# Side-chain changes in a minibinder against a bacterial GCN5-related N-acetyltransferase

A proline within a helix, offering a small nonpolar ring for packing, marked the binding site on the target, a bacterial GCN5-related N-acetyltransferase. The binder was a helical protein of 71 residues. All structures and effects were computed by comparing predicted interfaces, and none was measured.

Target sequence: MNIIDLSAEPEHIPTLAAWHHQEWAYLNPGGTLADRMNRMQGYLSKGLVPSTFVFKQDGQLAGSAALLASDMDTRPRLTPWLASVFVAPPFRRQGIGGELVRHVMSRAKLGGIETLYLFTPDQQAFYEKLGWQMLSREAYRGAVVTVMQARLQAR

Starting binder: MSEDMKRFRELMQKLLGSAGLSEMIELLKMLIALGKASPDEEIRETADAMERILPHAQAAQRRREEEEAQQ

The two are predicted to dock like this:
Amino acid sequence: MNIIDLSAEPEHIPTLAAWHHQEWAYLNPGGTLADRMNRMQGYLSKGLVPSTFVFKQDGQLAGSAALLASDMDTRPRLTPWLASVFVAPPFRRQGIGGELVRHVMSRAKLGGIETLYLFTPDQQAFYEKLGWQMLSREAYRGAVVTVMQARLQAR
Amino acid sequence: MSEDMKRFRELMQKLLGSAGLSEMIELLKMLIALGKASPDEEIRETADAMERILPHAQAAQRRREEEEAQQ
């Protein structure tokens, strides 16, 4: 009930793009807010990959998570990815991030995806509690990130 | 910073704080008009992206108004 496909409420694209841009611009040098908005229009089509899900609480946009075909350009053979997991500061520490992540994992599993990937500079413990495993730690765009995987078809 | 750039930023902050679809649509229209006239390429590109989003938001508004009218 609280999680909605972005395609049903596309008016959130400017807000999400602005949040994501501010949060992760340092990992996307040369990337602009306009670039993010334009990519997010692709999430309005029917289809699981790519897609974006939003969390709303009391009519307010609280967070997002995306299922994308590609994310780290240095890892082109890893696909698909959980990406853009974000919870707005007033809504943090209420379990919303976990609900969004579990939702994307469930949708990916139902869609026949065997393994899902992500990378994170600082949230490894959060994802481990959700069943993700570290694959590697590596330098990426001037940061050290943890690349993680989740096997969706194993119980 | 130019007066138009300051106003664009102010409207962006209002958009990010908006809770209602009607308000968001009006803010998008204002941002598009102001941004497309900007000498700043990045602001023009942002306005162009918003212009592509606006019809989707307007369609969503019409759908919700039609659903409300049928109740």
């Amino acid at each position: 009930m609280n999680i909605i496909d972005l395609s049903a409420e596309p008016e959130h694209i400017p807000t999400l793009a602005a949040w994501h841009h501010q949060e992760w611009a340092y990992l996307n040098p040369g990337g602009t807010l306009a670039d993010r908005m334009n990519r997010m229009q692709g999430y309005l089509s029917k289809g699981l990959v790519p897609s974006t899900f939003v969390f709303k609480q009391d009519g307010q946009l609280a967070g997002s998570a995306a299922l994308l075909a590609s994310d780290m350009d240095t890892r082109p053979r890893l696909t698909p990815w959980l990406a853009s997991v974000f919870v707005a500061p007033p809504f943090r520490r209420q379990g919303i991030g976990g609900e969004l992540v579990r939702h994307v994992m469930s949708r990916a599993k139902l869609g026949g995806i065997e393994t899902l990937y992500l990378f994170t500079p600082d949230q490894q413990a959060f994802y481990e509690k959700l069943g993700w495993q570290m694959l590697s730690r590596e330098a990426y765009r001037g940061a050290v990130v943890t690349v993680m995987q989740a096997r969706l078809q194993a119980r | 910073m130019s007066e138009d750039m300051k106003r664009f930023r102010e409207l962006m902050q209002k958009l990010l704080g908006s809770a209602g679809l009607s308000e968001m649509i009006e803010l998008l229209k204002m941002l598009i008009a102001l941004g497309k006239a900007s000498p700043d390429e990045e602001i023009r590109e942002t306005a162009d992206a918003m212009e592509r989003i606006l019809p989707h938001a307007q369609a969503a508004q019409r759908r919700r108004e039609e659903e409300e009218a049928q109740q």

That proline, target P14, initially met binder L15, L28 and I53. The binder's third helix ran across target L33, M37 and P10, with binder R52 hydrogen-bonded to target N38 and binder R64 paired with target E11. Each variant was built on the current lead, at first the starting binder, and compared with it. All changes refer to binder positions.

## A19T/H56F

The A19T/H56F variant was predicted to bind the target better. In the third helix, F56 kept the histidine's contacts with target P10 and L44 and added Q41, while loop residue T19 grazed target G59 and Q60. Binder R52 lost its backbone hydrogen bond with target Q41. A nonpolar ring plausibly suited the proline and leucine, although neither change was tested alone. Both were carried forward.

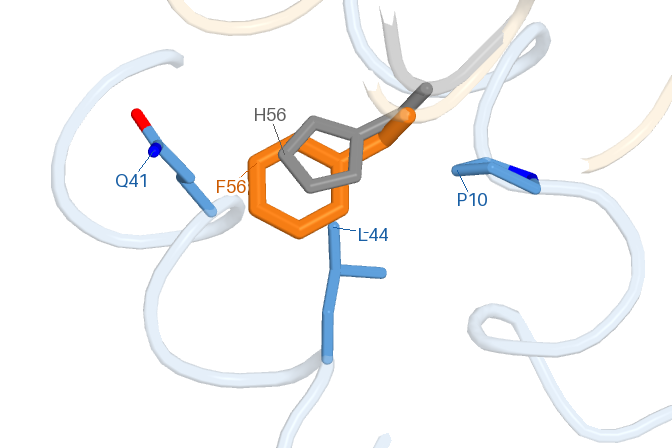
H56F beside target P10, Q41 and L44, with the old side chain gray, the new one orange and target residues blue. These views use one predicted model apiece and draw its polar contacts as dashes; the description keeps to bonds found in a majority of the models.

## R52E/R63E

In the model, R52E/R63E looked like a large step backward. Both positions lay in the third helix. E52 lost the arginine's hydrogen bond to target N38 and only brushed Q41, while E63 gave up faint contact with target S7 and A8. The lost bond may have mattered, as may adding negative charge near acidic target E9 and E11.

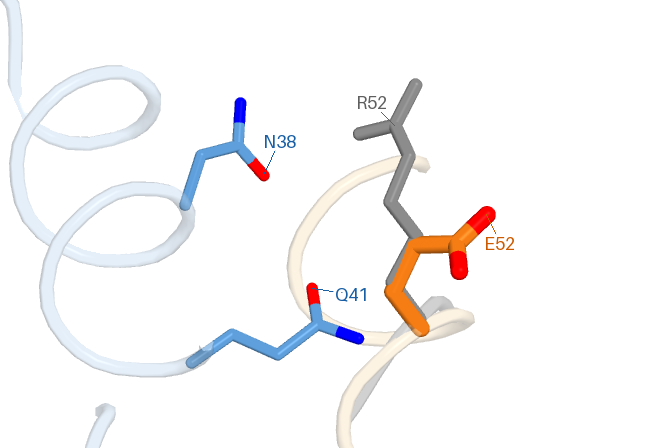
R52E with target N38 and Q41.

## A60P

With A60P, predicted binding came out weaker than for the current lead. The alanine had rested against target P10, whereas proline made no lasting contact. Binder F56 lost target L44, and binder L16 moved from target T15 to W19. Proline lacks a backbone amide hydrogen and may have distorted the third helix.

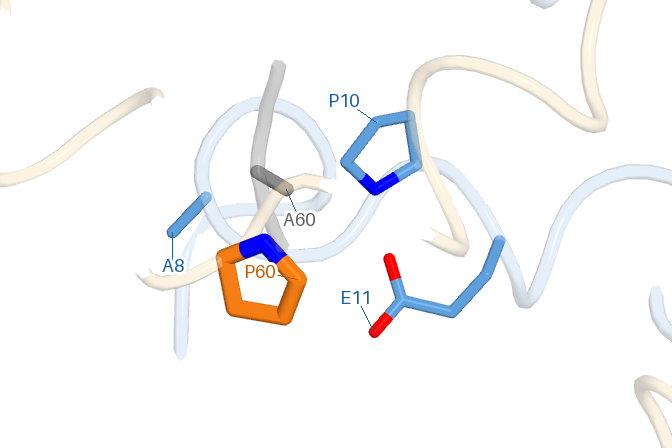
A60P with target A8, P10 and E11.

## A60F

Introducing A60F produced a steep decline in predicted binding. The ring lay against target E9 and E11 instead of P10, and binder F56 again lost target L44. The space beside P10 appeared to suit a methyl group, leaving a bulky nonpolar replacement among carboxylates.

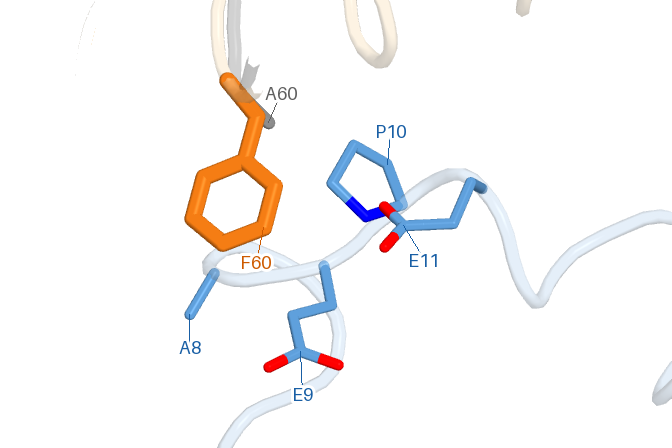
A60F with target A8, E9, P10 and E11.

## R63F

Placed in the current lead, R63F did not appreciably alter predicted binding. The arginine had only skimmed target S7 and A8, and phenylalanine found no stable partner, suggesting that this position contributed little. The change was not kept.

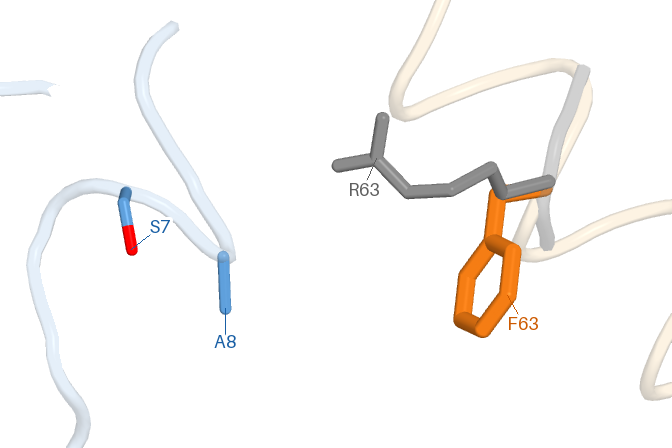
R63F with target S7 and A8.

## R64H

Predicted affinity after R64H stood below that of the current lead. Late in the third helix, arginine had hydrogen-bonded to the backbone of target A8, lain against E9 and formed a salt bridge with E11. Histidine, shorter and mostly neutral, kept none of this, which probably explained the decline. Binder F56 also lost target Q41 and L44.

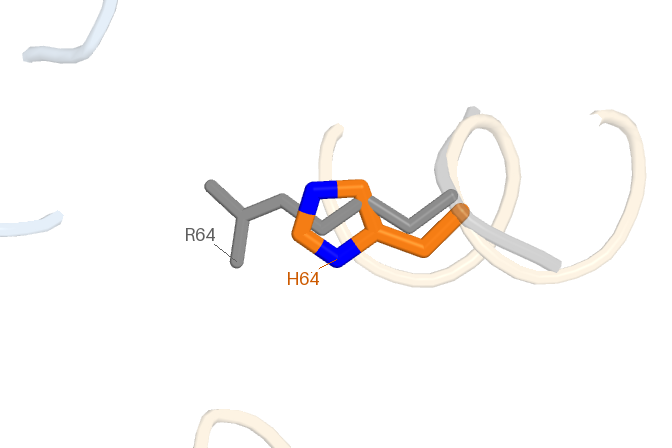
R64H, with the old binder laid onto the new pose and no target residue close enough to draw.

## L28I/A57Y

The L28I/A57Y variant was predicted to bind far worse, and the model could not place it reliably. Previously, L28 in the second helix had lightly touched target P14, and A57 in the third had sat against target E11. Tyrosine may have been too large there, but the two changes could not be separated.

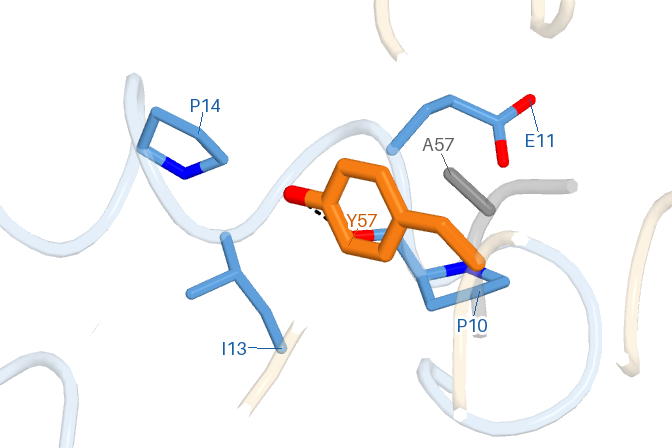
A57Y with target P10, E11, I13 and P14.

## I53V/A60Q

I53V/A60Q looked like a setback in the prediction. At the centre of the third helix, the smaller V53 kept target I13 and P14 but exchanged M37 for E11. Q60 of the binder left target P10 and only skirted E9 and E11, while binder R64 came near the like-charged target K56. Either substitution could have loosened the nonpolar packing.

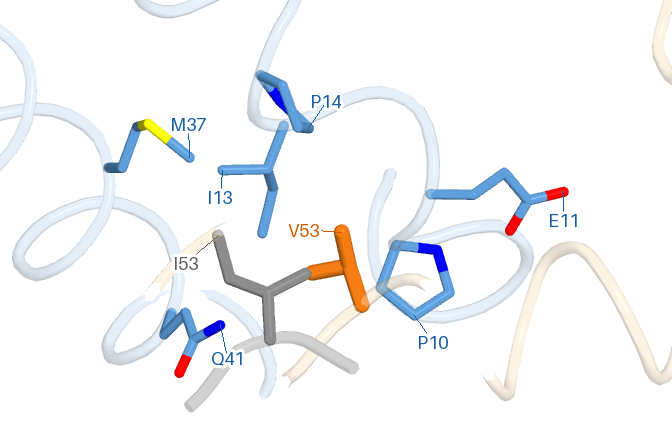
I53V with target P10, E11, I13, P14, M37 and Q41.

## T19L

With T19L, computed binding came out much weaker. The loop lost its light contact with target G59 and Q60. In the first helix, binder L15 lost target P14, while M12 gained target P14 and M37, and Q13 gained target A18. The larger side chain may have repositioned this helix, since the faint loop contact alone hardly explained the drop.

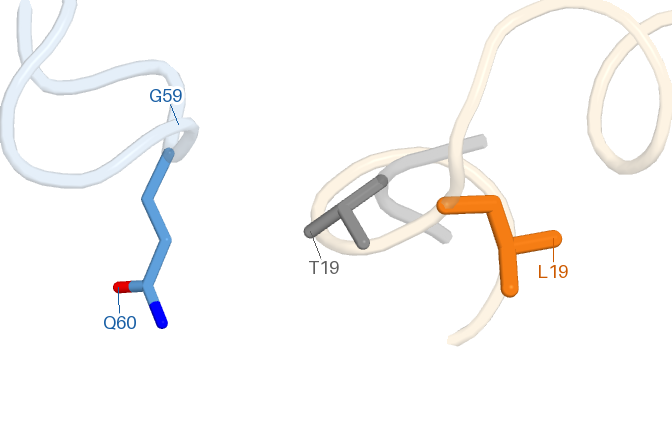
T19L with target G59 and Q60.

## L15M/A60L

Introducing L15M/A60L brought a large decline in expected binding. M15 retained the leucine's contact with target P14, but L60 moved from target P10 to E9. Gains elsewhere, including a salt bridge from binder R64 to target E9, did not compensate. The result resembled A60F, pointing to bulk at position 60 without excluding a cost from M15.

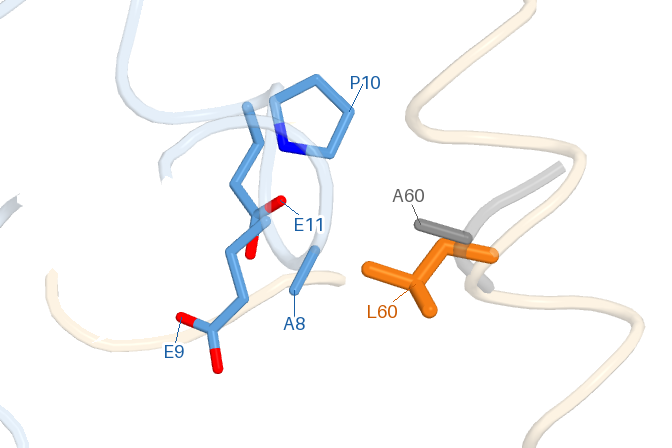
A60L with target A8, E9, P10 and E11.

## F56S

Substituted into the current lead, F56S impaired predicted binding. Phenylalanine had spanned target P10, Q41 and L44, whereas serine only just reached P10. Although binder T46 gained target M37, this single change supported the need for a large side chain at position 56.

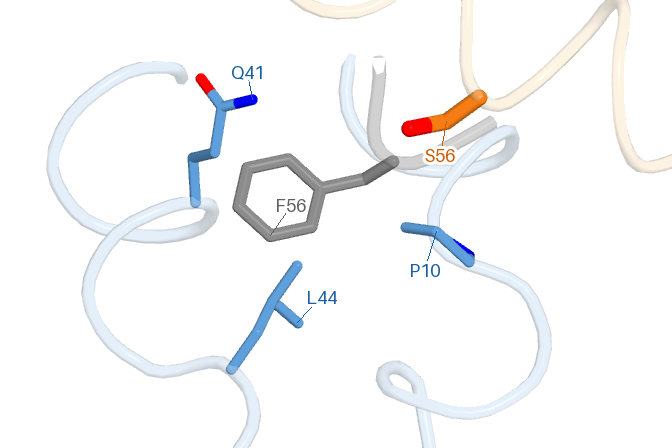
F56S with target P10, Q41 and L44.

## F56Y/A57E

Modelled affinity after F56Y/A57E fell far below that of the current lead, and the binder adopted a different pose. Y56 had no persistent target contact. E57 left target E11 to lie against T32 and L33, hydrogen-bonding to H21 and the L33 backbone. Repulsion from E11 or the added tyrosine hydroxyl may have disfavored the original arrangement.

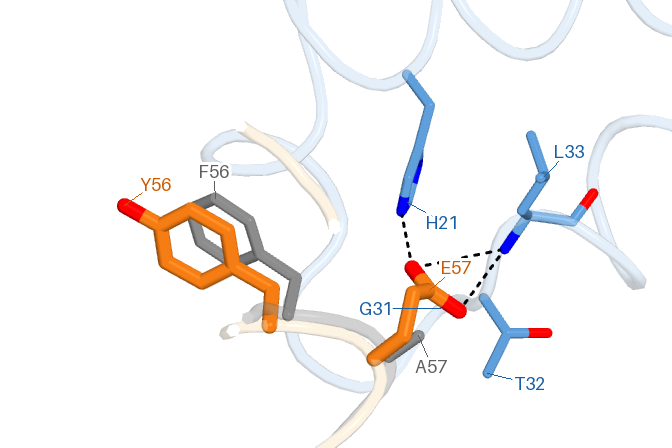
A57E and F56Y with target H21, G31, T32 and L33, the old binder laid onto the new pose.

## T46F/I53W

The T46F/I53W variant was expected to bind far worse, with no dependable placement on the target. In the third helix, T46 had sat loosely by target L33, A34 and M37, and I53 had fitted against I13, P14 and M37. One or both aromatic replacements probably crowded this surface.

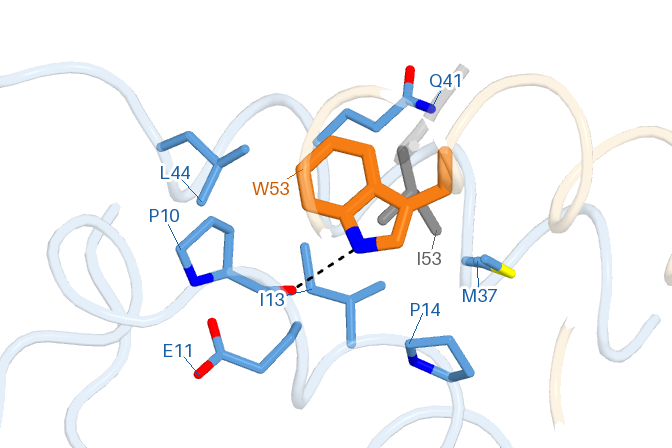
I53W with target P10, E11, I13, P14, M37, Q41 and L44.

## M50Q/R64Q

Computationally, M50Q/R64Q looked like a major loss, and its binding mode was uncertain. The changes put a polar amide where binder M50 had met nonpolar target M37, and removed the charge that had paired with target E11. Both were plausible costs, though their shares were unresolved.

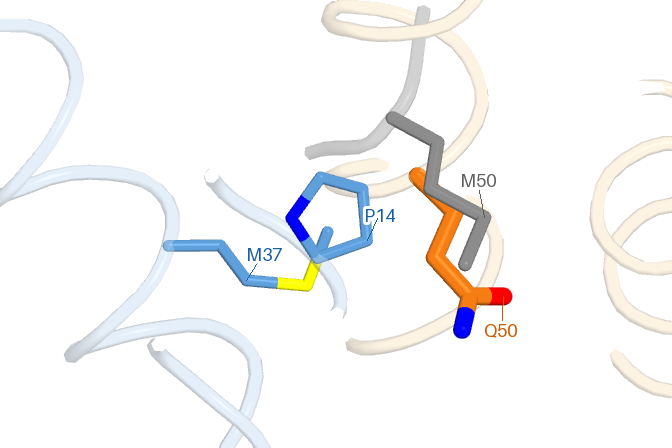
M50Q with target P14 and M37.

## L15W/R52L

With L15W/R52L, predicted binding came out weaker and the pose shifted. W15 reached beyond target P14 to I13 and M37, while L52 lay against target Q41 and could not hydrogen-bond to N38. Binder L16 lost target T15, and binder A49 lost target A34. The wider nonpolar contact apparently did not offset the lost bond or the displacement.

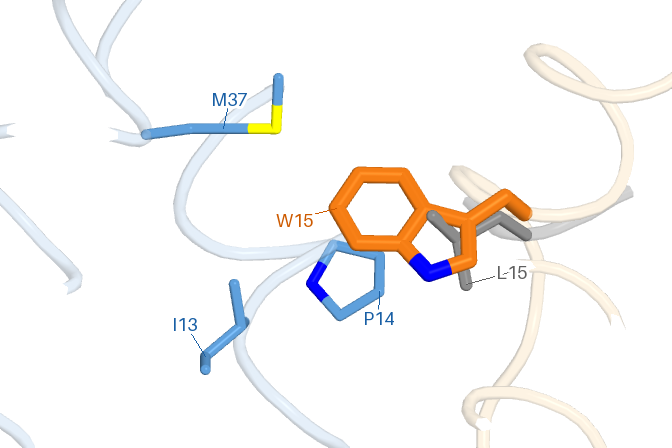
L15W with target I13, P14 and M37, the old binder laid onto the new pose.

## T19W

Introducing T19W led to a decline in predicted binding. Tryptophan held no contact with target G59 or Q60. Binder L15 lost target P14 and binder L16 lost target T15, while M5 and M12 of the binder reached target L33. As with T19L, a large loop residue seemed to disturb the first helix.

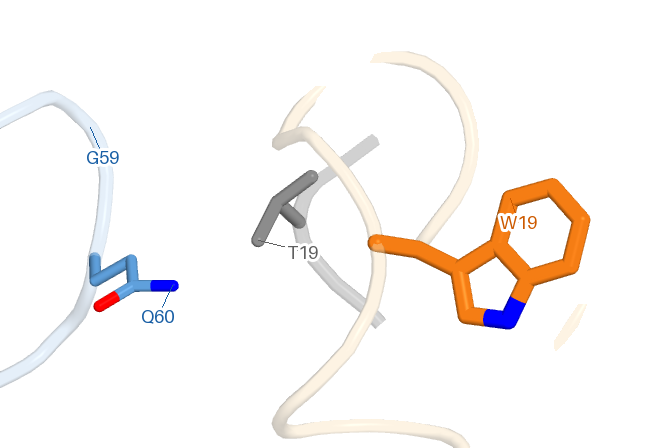
T19W with target G59 and Q60.

## L16M

Swapped into the current lead, L16M boosted predicted binding. In the first helix, leucine had contacted target T15 and A18. Methionine kept A18, lay against target W19 and formed a backbone hydrogen bond with it. Its flexible, sulfur-containing chain plausibly suited the indole ring. Binder Q13 gained a hydrogen bond to target Q22, and binder T19 and E42 settled against target Q60 and T32, respectively. Some contacts were lost, including binder I53 with target M37. The change was kept.

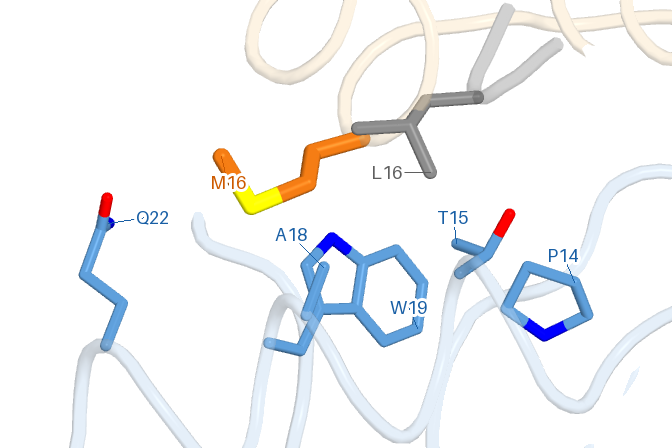
L16M with target P14, T15, A18, W19 and Q22.

## Final design and preferences of the site

The best design carried L16M/A19T/H56F. It was predicted to bind far better than the starting binder, with a confidently modelled interface.

Final sequence: MSEDMKRFRELMQKLMGSTGLSEMIELLKMLIALGKASPDEEIRETADAMERILPFAQAAQRRREEEEAQQ

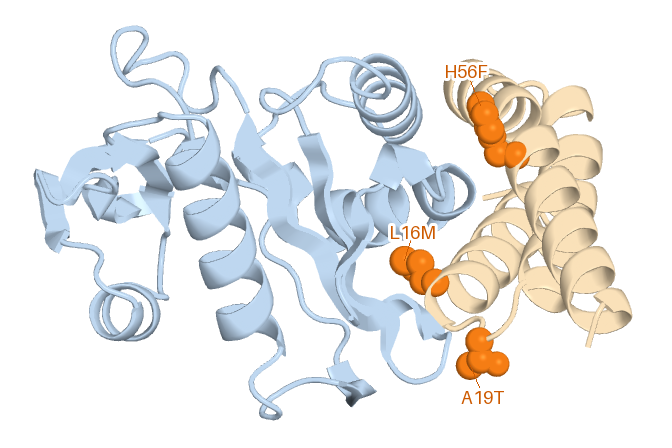
The final complex, with the target pale blue, the binder pale orange and side chains that differ from the start as orange spheres.

The predictions favored a core of medium-sized nonpolar side chains: binder L15, L28, M50 and I53 around target P14, with T46, A49 and M50 over target M37. On either side, they favored methionine at binder position 16 against target A18 and W19, and phenylalanine at 56 against target P10. Polar support came from binder Q13 and R52, hydrogen-bonded to target Q22 and N38. Arginine at 64 outperformed histidine, although its contacts were absent from the final model, and position 63 tolerated phenylalanine.

The predictions argued against large hydrophobic residues at binder position 19, anything tried in place of alanine at 60, and serine at 56. On the less certain evidence of paired changes, they also favored keeping arginine at 52 and alanine at 57, and avoiding aromatic bulk or polar substitutions in the core.